# Minibinder variants against an XRE family transcriptional regulator

The target is an XRE family transcriptional regulator from Alphaproteobacteria.

Target sequence: MASAAFLSEVTGEKGVSPDRLSAALHITKSELALAAGLSRDAVSKAARSQSVVTQARLREVSEIINRVIPWAGSELAAYAWYRSQPLPSFGDATAEELVRQGLGEKVRAYLGRIAAGGFA

Starting binder sequence: MSEEKKEKLKKIITKLLLLQEKYNKKDKEIGKFIYLLYGIYGIIGEPSSLEAIDKFIEKTKDPEFKELYKEKRKEWEKVLKEN

Modelled complex:
């Protein structure tokens, strides 16, 4: 079950906050932009970060990380998984690589299979 | 498996995930080791076993990583054998 505390922590009045998300993961906003496949301006400028497209990506990244927290052990470990864990079902691509390619749906489906007792 | 054992096995996974991040520019090998542990940890869609772990360790060339994997393999088995 995903943690509601992490999502609450990173979500502000106007959606997912790049400042809060990067702070929660102990990374810079530039690193967050790379991890989400977004431009630096999309995460650093308030008007850009509130756009529908940017918010969809920030929410996707946050939701993926949130679903990993319970078995990774912490927010930082879940982020390490996101960036660095090769996923054999996807030719050893990481979740980050898939999200950057616009394939975050595949990561979410993969996590759904893990939750149902499948592991790939 | 008791909740206490689950927490101890999770701590082993957590440490490996954080260590993988530290070495991220070098190595999908830690990720493959963690993946085999997932199969033993009881997240089952792809079977894994202590034998698969031992084969992975045997084939590991880098002595620093080989020793790390041996250490974590021992920790894992110790947790499983606790009463």
């Amino acid at each position: 079950m995903a943690s509601a505390a992490f999502l609450s922590e990173v979500t502000g009045e106007k959606g997912v906050s790049p400042d809060r998300l990067s702070a929660a993961l102990h990374i810079t906003k530039s690193e967050l932009a790379l991890a989400a496949g977004l431009s630096r301006d999309a995460v650093s400028k308030a008007a850009r970060s509130q756009s529908v497209v940017t918010q969809a990506r920030l929410r996707e990244v946050s939701e993926i990380i949130n679903r990993v927290i319970p078995w990774a052990g912490s927010e930082l470990a879940a982020y390490a998984w996101y960036r660095s864990q090769p996923l054999p079902s996807f030719g050893d691509a990481t979740a980050e690589e898939l999200v950057r390619q616009g394939l975050g749906e595949k990561v979410r489906a993969y996590l759904g299979r893990i939750a149902a007792g499948g592991f790939a | 498996m008791s909740e206490e054992k689950k927490e101890k096995l999770k701590k082993i996974i957590t440490k490996l995930l954080l260590l993988q991040e530290k070495y991220n520019k070098k190595d999908k090998e830690i990720g493959k080791f963690i993946y085999l542990l997932y199969g033993i940890y009881g997240i089952i869609g792809e079977p894994s076993s202590l034998e698969a772990i031992d084969k992975f360790i045997e084939k590991t060339k880098d002595p620093e990583f080989k020793e790390l994997y041996k250490e974590k393999r021992k920790e894992w088995e110790k947790v499983l054998k606790e009463n």

All structures and binding effects described here are computed, and experiments would be needed to confirm them.

## Step 1: Thr14 to Met

Thr14, in the binder's first helix, hydrogen bonds to the backbone of target Ala72. With Met there, the modelled interaction is weaker than for the starting design, which remains the baseline. The variant has no reliable placement on the target. Met lacks a hydroxyl, so losing the hydrogen bond is a plausible cause.

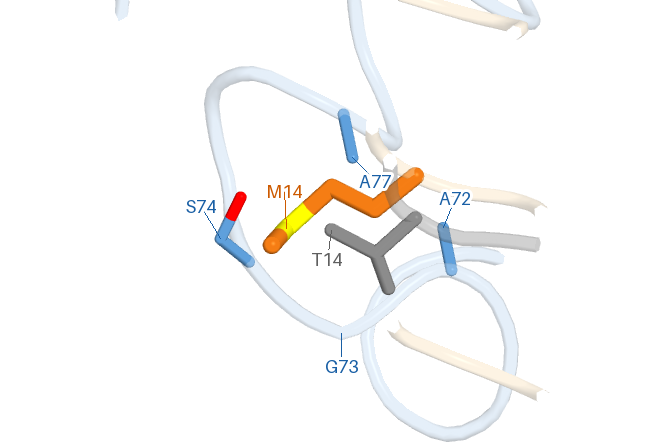
Thr14 to Met, with the old side chain in gray, the new one in orange, and target Ala72, Gly73, Ser74 and Ala77 in blue. Dashes in these pictures mark polar contacts in a single prediction; some don't hold up in repeat predictions, and the text doesn't count them.

## Step 2: Lys28 to Leu

The binder's loop residue Lys28 rests against target Pro86 and hydrogen bonds to the backbone of target Asp92. Leu weakens the modelled interaction and is dropped. Its contacts are uncertain, but a hydrocarbon side chain probably cannot replace the polar tip of Lys.

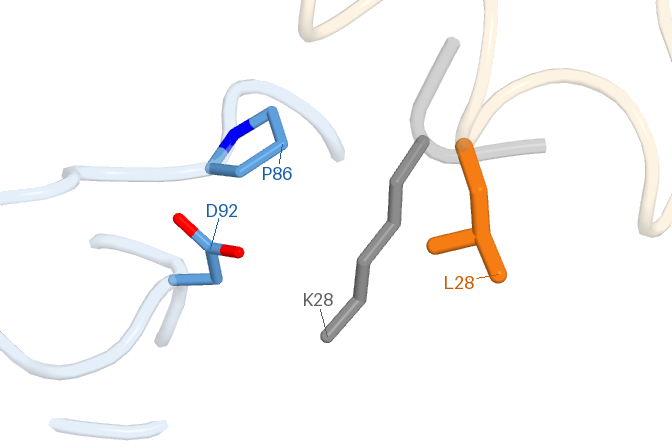
Lys28 to Leu, overlaid on the baseline pose, with target Pro86 and Asp92.

## Step 3: Gly31 to Glu and Glu46 to Arg

Gly31, in the binder's second helix, hydrogen bonds through its backbone to target Gln85, while binder loop residue Glu46 grazes target Phe119. The modelled interaction gets weaker, so neither mutation is kept. No dependable complex emerges. Glu may crowd the close approach that Gly allows, though the charge reversal at position 46 could also contribute.

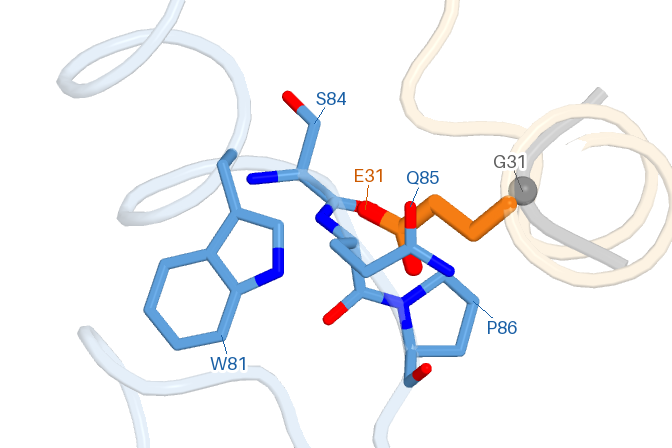
Gly31 to Glu, overlaid on the baseline pose, with target Trp81, Ser84, Gln85 and Pro86.

## Step 4: Leu18 to Asn and Gln20 to Ile

In the binder's first helix, Leu18 lies against target Leu76 and Ala77, and Gln20 meets target Ser84. This pair gives a weaker modelled interaction and is discarded. The binder's position becomes unclear. The mutations put a polar group at a hydrophobic contact and a hydrophobic group at a polar one, and either mismatch could be responsible.

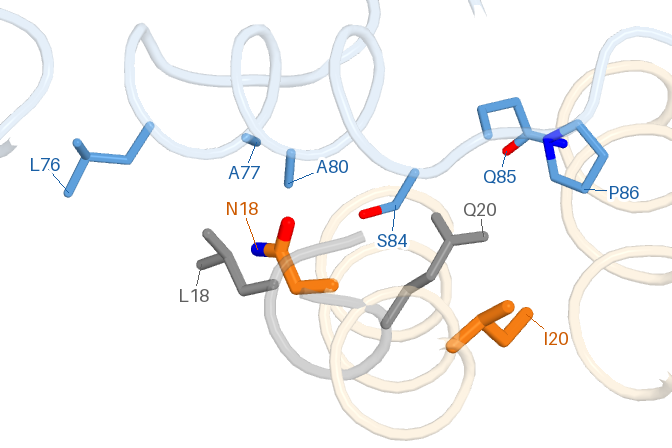
Leu18 to Asn and Gln20 to Ile, overlaid on the baseline pose, near target Leu76, Ala77, Ser84 and Gln85.

## Step 5: Gly31 to Ala and Glu46 to Asp

These milder mutations affect binder Gly31, whose backbone bonds to target Gln85, and binder Glu46, at the edge of target Phe119. The modelled interaction weakens and the baseline stands. With no trustworthy pose, the cause is open: even a methyl group may be too much at position 31, but the shorter acid at 46 cannot be ruled out.

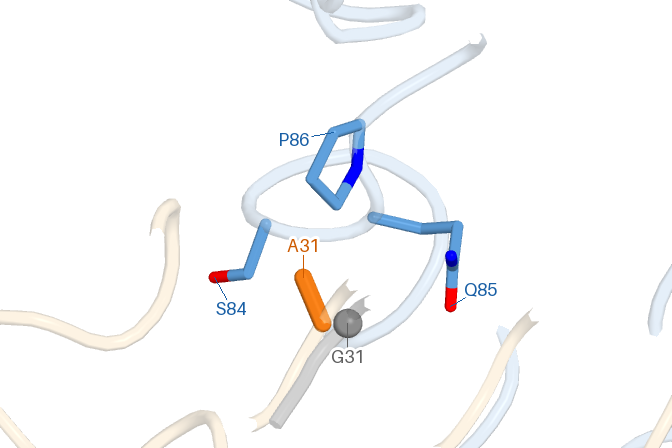
Gly31 to Ala, overlaid on the baseline pose, with target Ser84, Gln85 and Pro86.

## Step 6: Ile43 to Phe

Ile43 sits in a binder loop, in contact with target Phe119. Replacing it with Phe makes the modelled interaction weaker, so Ile stays. The variant cannot be placed with confidence. Both residues are hydrophobic, which suggests that the size or shape of the ring is the difficulty.

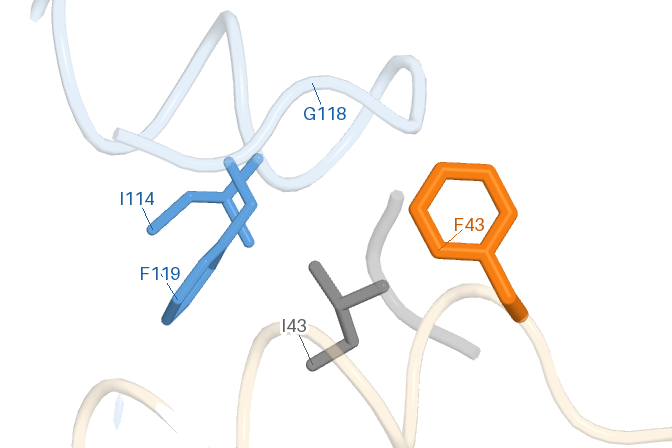
Ile43 to Phe, overlaid on the baseline pose, with target Ile114, Gly118 and Phe119.

## Step 7: Glu21 to Gln

Glu21, in the binder's first helix, touches target Ala80 and forms a salt bridge with target Arg83. The modelled interaction is essentially unchanged with Gln, and the baseline keeps Glu. Gln21 retains the Ala80 contact without the salt bridge, implying that the charge pair adds little.

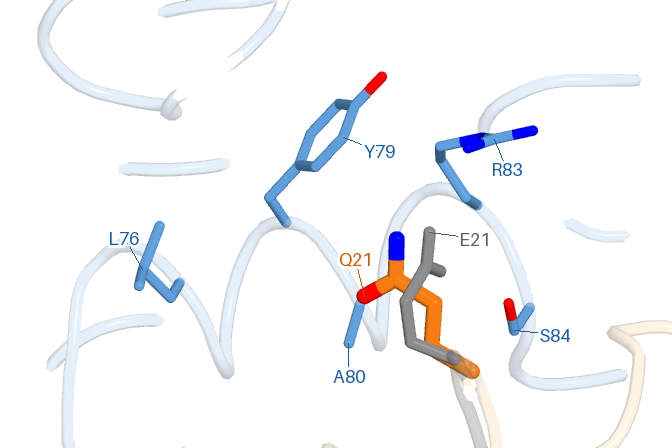
Glu21 to Gln, with target Leu76, Tyr79, Ala80, Arg83 and Ser84.

## Step 8: Leu17 to Val

From the binder's first helix, Leu17 nestles among target Ala72, Ala77 and Trp81. Val yields a weaker modelled interaction and is not kept. No clear binding arrangement is predicted. Val is shorter and less suited to a helix, so it may underfill this hydrophobic site or unsettle the binder.

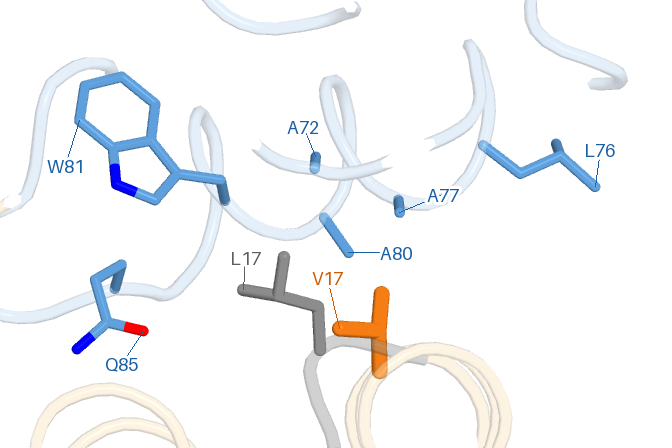
Leu17 to Val, facing target Ala72, Ala77, Ala80 and Trp81.

## Step 9: Glu21 to Leu and Ile34 to Thr

Binder Glu21 contacts target Ala80 and Arg83, while Ile34, in the binder's second helix, just brushes target Gln85. Together the mutations weaken the modelled interaction, leaving the baseline as it is. The pose is too uncertain to assign blame. Thr might destabilize the second helix, but its effect is not separated from that of Leu.

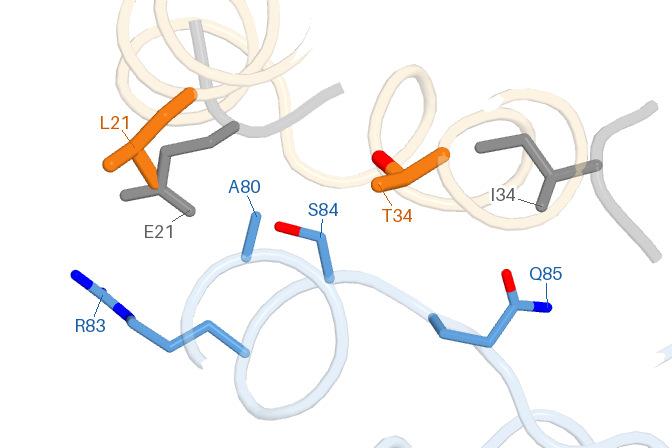
Glu21 to Leu and Ile34 to Thr, with target Ala80, Arg83, Ser84 and Gln85.

## Step 10: Glu46 to Trp

The binder's loop residue Glu46 makes only glancing contact with target Phe119. The modelled interaction gets weaker with Trp, and Glu is retained. The variant has no settled pose, and so slight an original contact does not explain the loss.

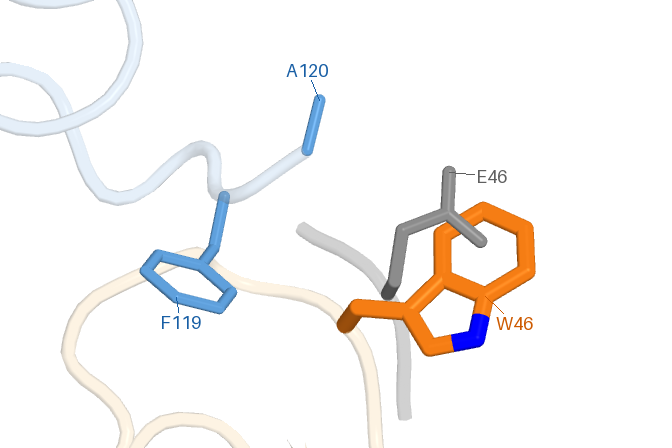
Glu46 to Trp, overlaid on the baseline pose, with target Phe119 and Ala120.

## Step 11: Gly31 to Leu

Binder Gly31, with its backbone hydrogen bond to target Gln85, now changes alone. The result is a weaker modelled interaction, so Gly stays. No reliable complex is predicted. Leu has the same backbone groups, so the likely problem is that its side chain keeps the helix from approaching the target. That reading also fits the Glu and Ala variants.

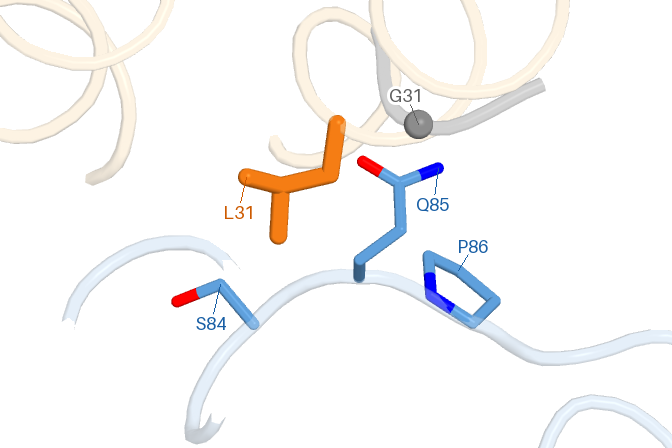
Gly31 to Leu, with target Ser84, Gln85 and Pro86.

## Step 12: Lys10 to Gly

Lys10, in the binder's first helix, hydrogen bonds to the backbone of target Pro70 and lies along target Trp71. Gly weakens the modelled interaction and is set aside. Where this variant would sit is unclear. Removing the side chain presumably forfeits these contacts, and the flexibility of Gly may also loosen the helix.

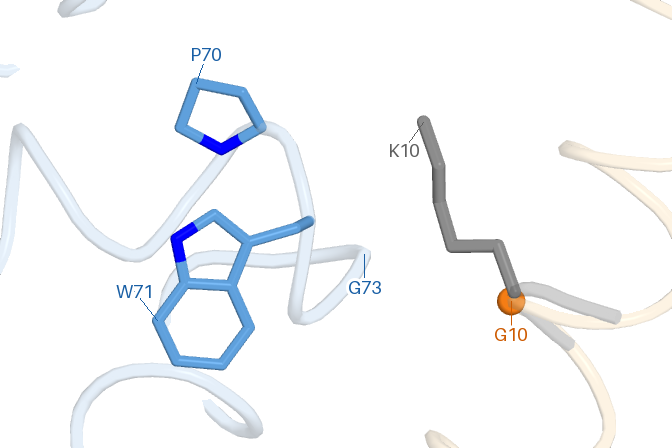
Lys10 to Gly, overlaid on the baseline pose, with target Pro70, Trp71 and Gly73.

## Step 13: Tyr35 to Lys

In the binder's second helix, Tyr35 leans on target Pro88. The modelled interaction is weaker with Lys, and the baseline holds. New contacts cannot be assigned reliably. A long, charged side chain may give up the ring's contact with proline while offering nothing suitable in return.

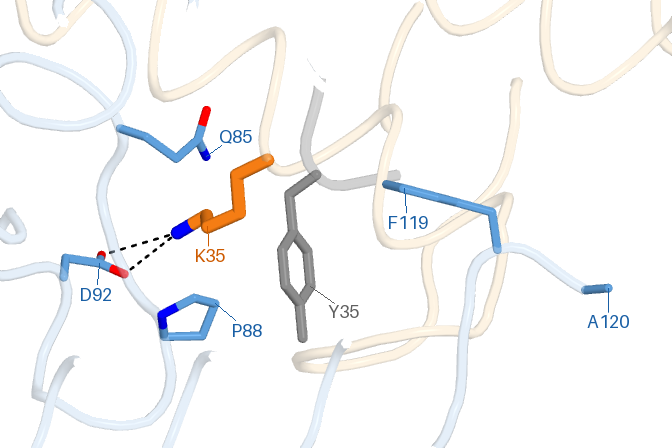
Tyr35 to Lys, with target Gln85, Pro88, Asp92 and Phe119.

## Step 14: Tyr38 to Gln

Tyr38, also in the binder's second helix, presses against target Trp71 and Trp81. With Gln the modelled interaction gets stronger, and this variant becomes the baseline.

Gln38 only skims target Trp71, Trp81 and Gln85, while binder Lys32 gains a salt bridge with target Asp92. The lighter local contacts do not explain the gain by themselves. Possibly the smaller side chain lets the helix settle more comfortably.

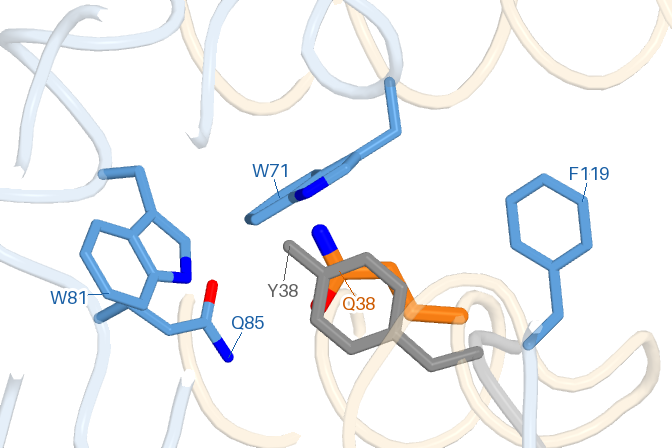
Tyr38 to Gln, with target Trp71, Trp81, Gln85 and Phe119.

## Step 15: Tyr35 to Asn

Binder Tyr35 still rests on target Pro88 in the baseline carrying Gln38. Asn strengthens the modelled interaction and is carried forward.

Asn35 keeps the Pro88 contact and hydrogen bonds to target Gln85 and the backbone of target Pro86. Binder Ile34 now sits against Gln85, while the salt bridge from binder Lys32 to target Asp92 disappears. The short amide seems to match this target loop's polar groups in a way that Lys, tried on the earlier baseline, may not.

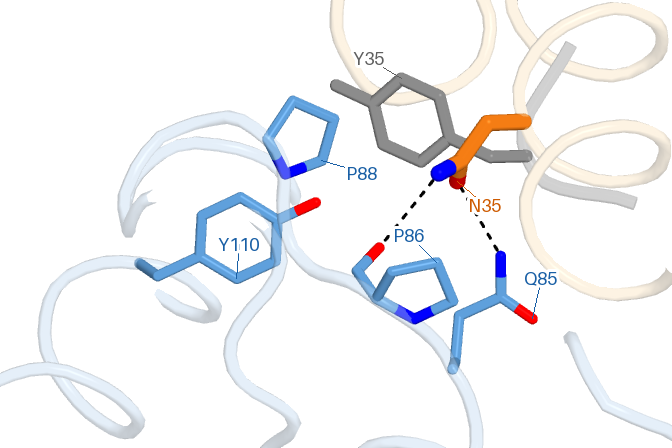
Tyr35 to Asn, with target Gln85, Pro86, Pro88 and Tyr110.

## Step 16: Glu21 to Leu and Ile44 to Gln

Binder Glu21 touches target Ala80 and pairs with target Arg83, and binder loop residue Ile44 contacts target Trp71 and Ile114. The modelled interaction becomes much stronger, and both mutations enter the baseline.

Leu21 trades the salt bridge for a hydrophobic patch formed by target Leu76, Tyr79 and Ala80, while Gln44 has no consistent target contact. Covering that patch is a plausible source of the gain, but neither mutation is tested alone. Leu21 also appears in the unfavorable pair of step 9, so the partner mutation or the changed baseline apparently matters.

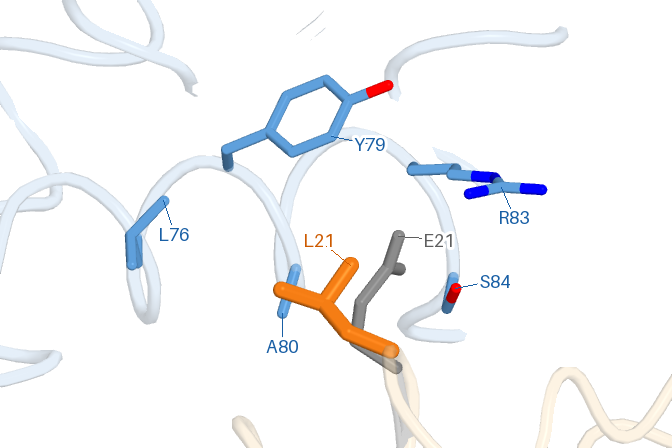
Glu21 to Leu, with target Leu76, Tyr79, Ala80, Arg83 and Ser84.

## Step 17: Leu18 to Lys

Binder Leu18 covers target Leu76 and Ala77. Lys makes the modelled interaction weaker, so Leu remains.

Lys18 only grazes target Ser74 and Ala77. Elsewhere, binder Asp27 gains a hydrogen bond to target Ser84 and binder Gln38 reaches target Phe119, but binder Lys28 loses its bond to the backbone of target Asp92. The additions probably fail to offset the lost hydrophobic contact.

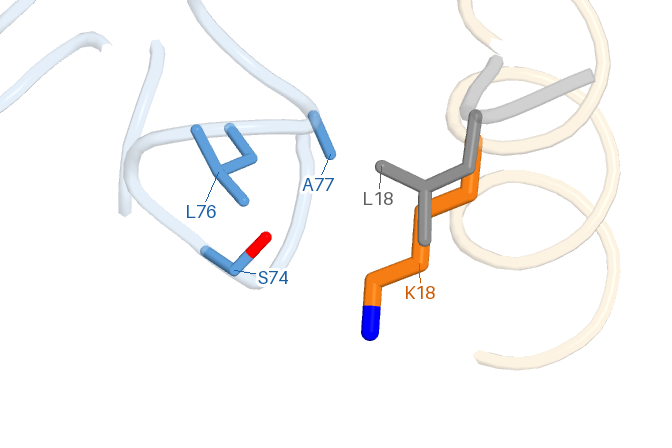
Leu18 to Lys, with target Ser74, Leu76 and Ala77.

## Step 18: Leu18 to Tyr and Gly31 to Ile

Binder Leu18 meets target Leu76 and Ala77, and the backbone of binder Gly31 bonds to target Gln85. A much weaker modelled interaction follows, and both mutations are dropped. No credible pose is found. Crowding by Ile would agree with the other variants at position 31, although the bulkier Tyr may share the responsibility.

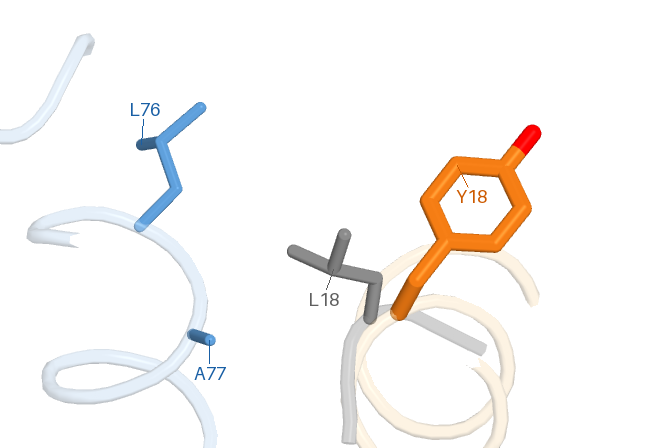
Leu18 to Tyr, overlaid on the baseline pose, with target Leu76 and Ala77.

## The resulting design

The best design is the baseline from step 16, combining Glu21 to Leu, Tyr35 to Asn, Tyr38 to Gln and Ile44 to Gln. Its modelled interaction is much stronger than that of the starting design, and its interface is predicted with confidence.

Final binder sequence: MSEEKKEKLKKIITKLLLLQLKYNKKDKEIGKFINLLQGIYGIQGEPSSLEAIDKFIEKTKDPEFKELYKEKRKEWEKVLKEN

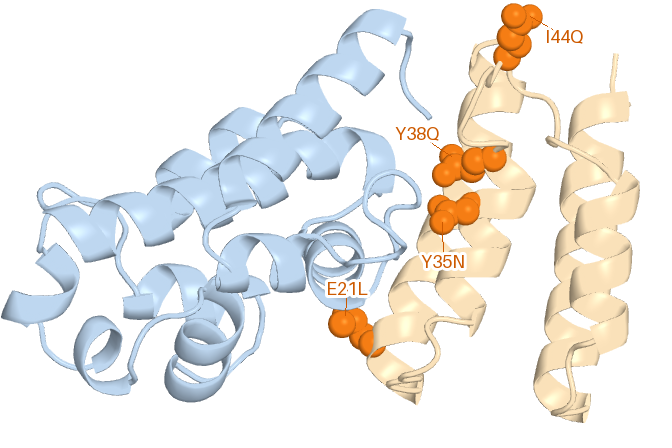
The whole final complex, with the target in pale blue, the binder in pale orange and the side chains that differ from the start as orange spheres.

## What the predictions favor

On the binder's first helix, the predictions favor Leu at positions 17, 18 and 21, covering the hydrophobic surface around target Leu76, Ala77, Tyr79, Ala80 and Trp81. Support for Leu21 comes only in combination with Gln44. Binder Lys10 and Thr14 supply hydrogen bonds to the target backbone at Pro70 and Ala72.

Toward the target loop from Gln85 to Asp92, polar side chains and a close approach are preferred. Binder Gln20, Asn35 and the Gly31 backbone all hydrogen bond to target Gln85, and binder Lys28 reaches target Asp92 and Glu97. Beside target Trp71, Gln is favored over Tyr at binder position 38.

The binder changes to avoid are a side chain at position 31, Gly at 10, Met at 14, Val at 17, polar or charged residues at 18, Leu at 28, Lys at 35, and large aromatic rings at loop positions 43 and 46.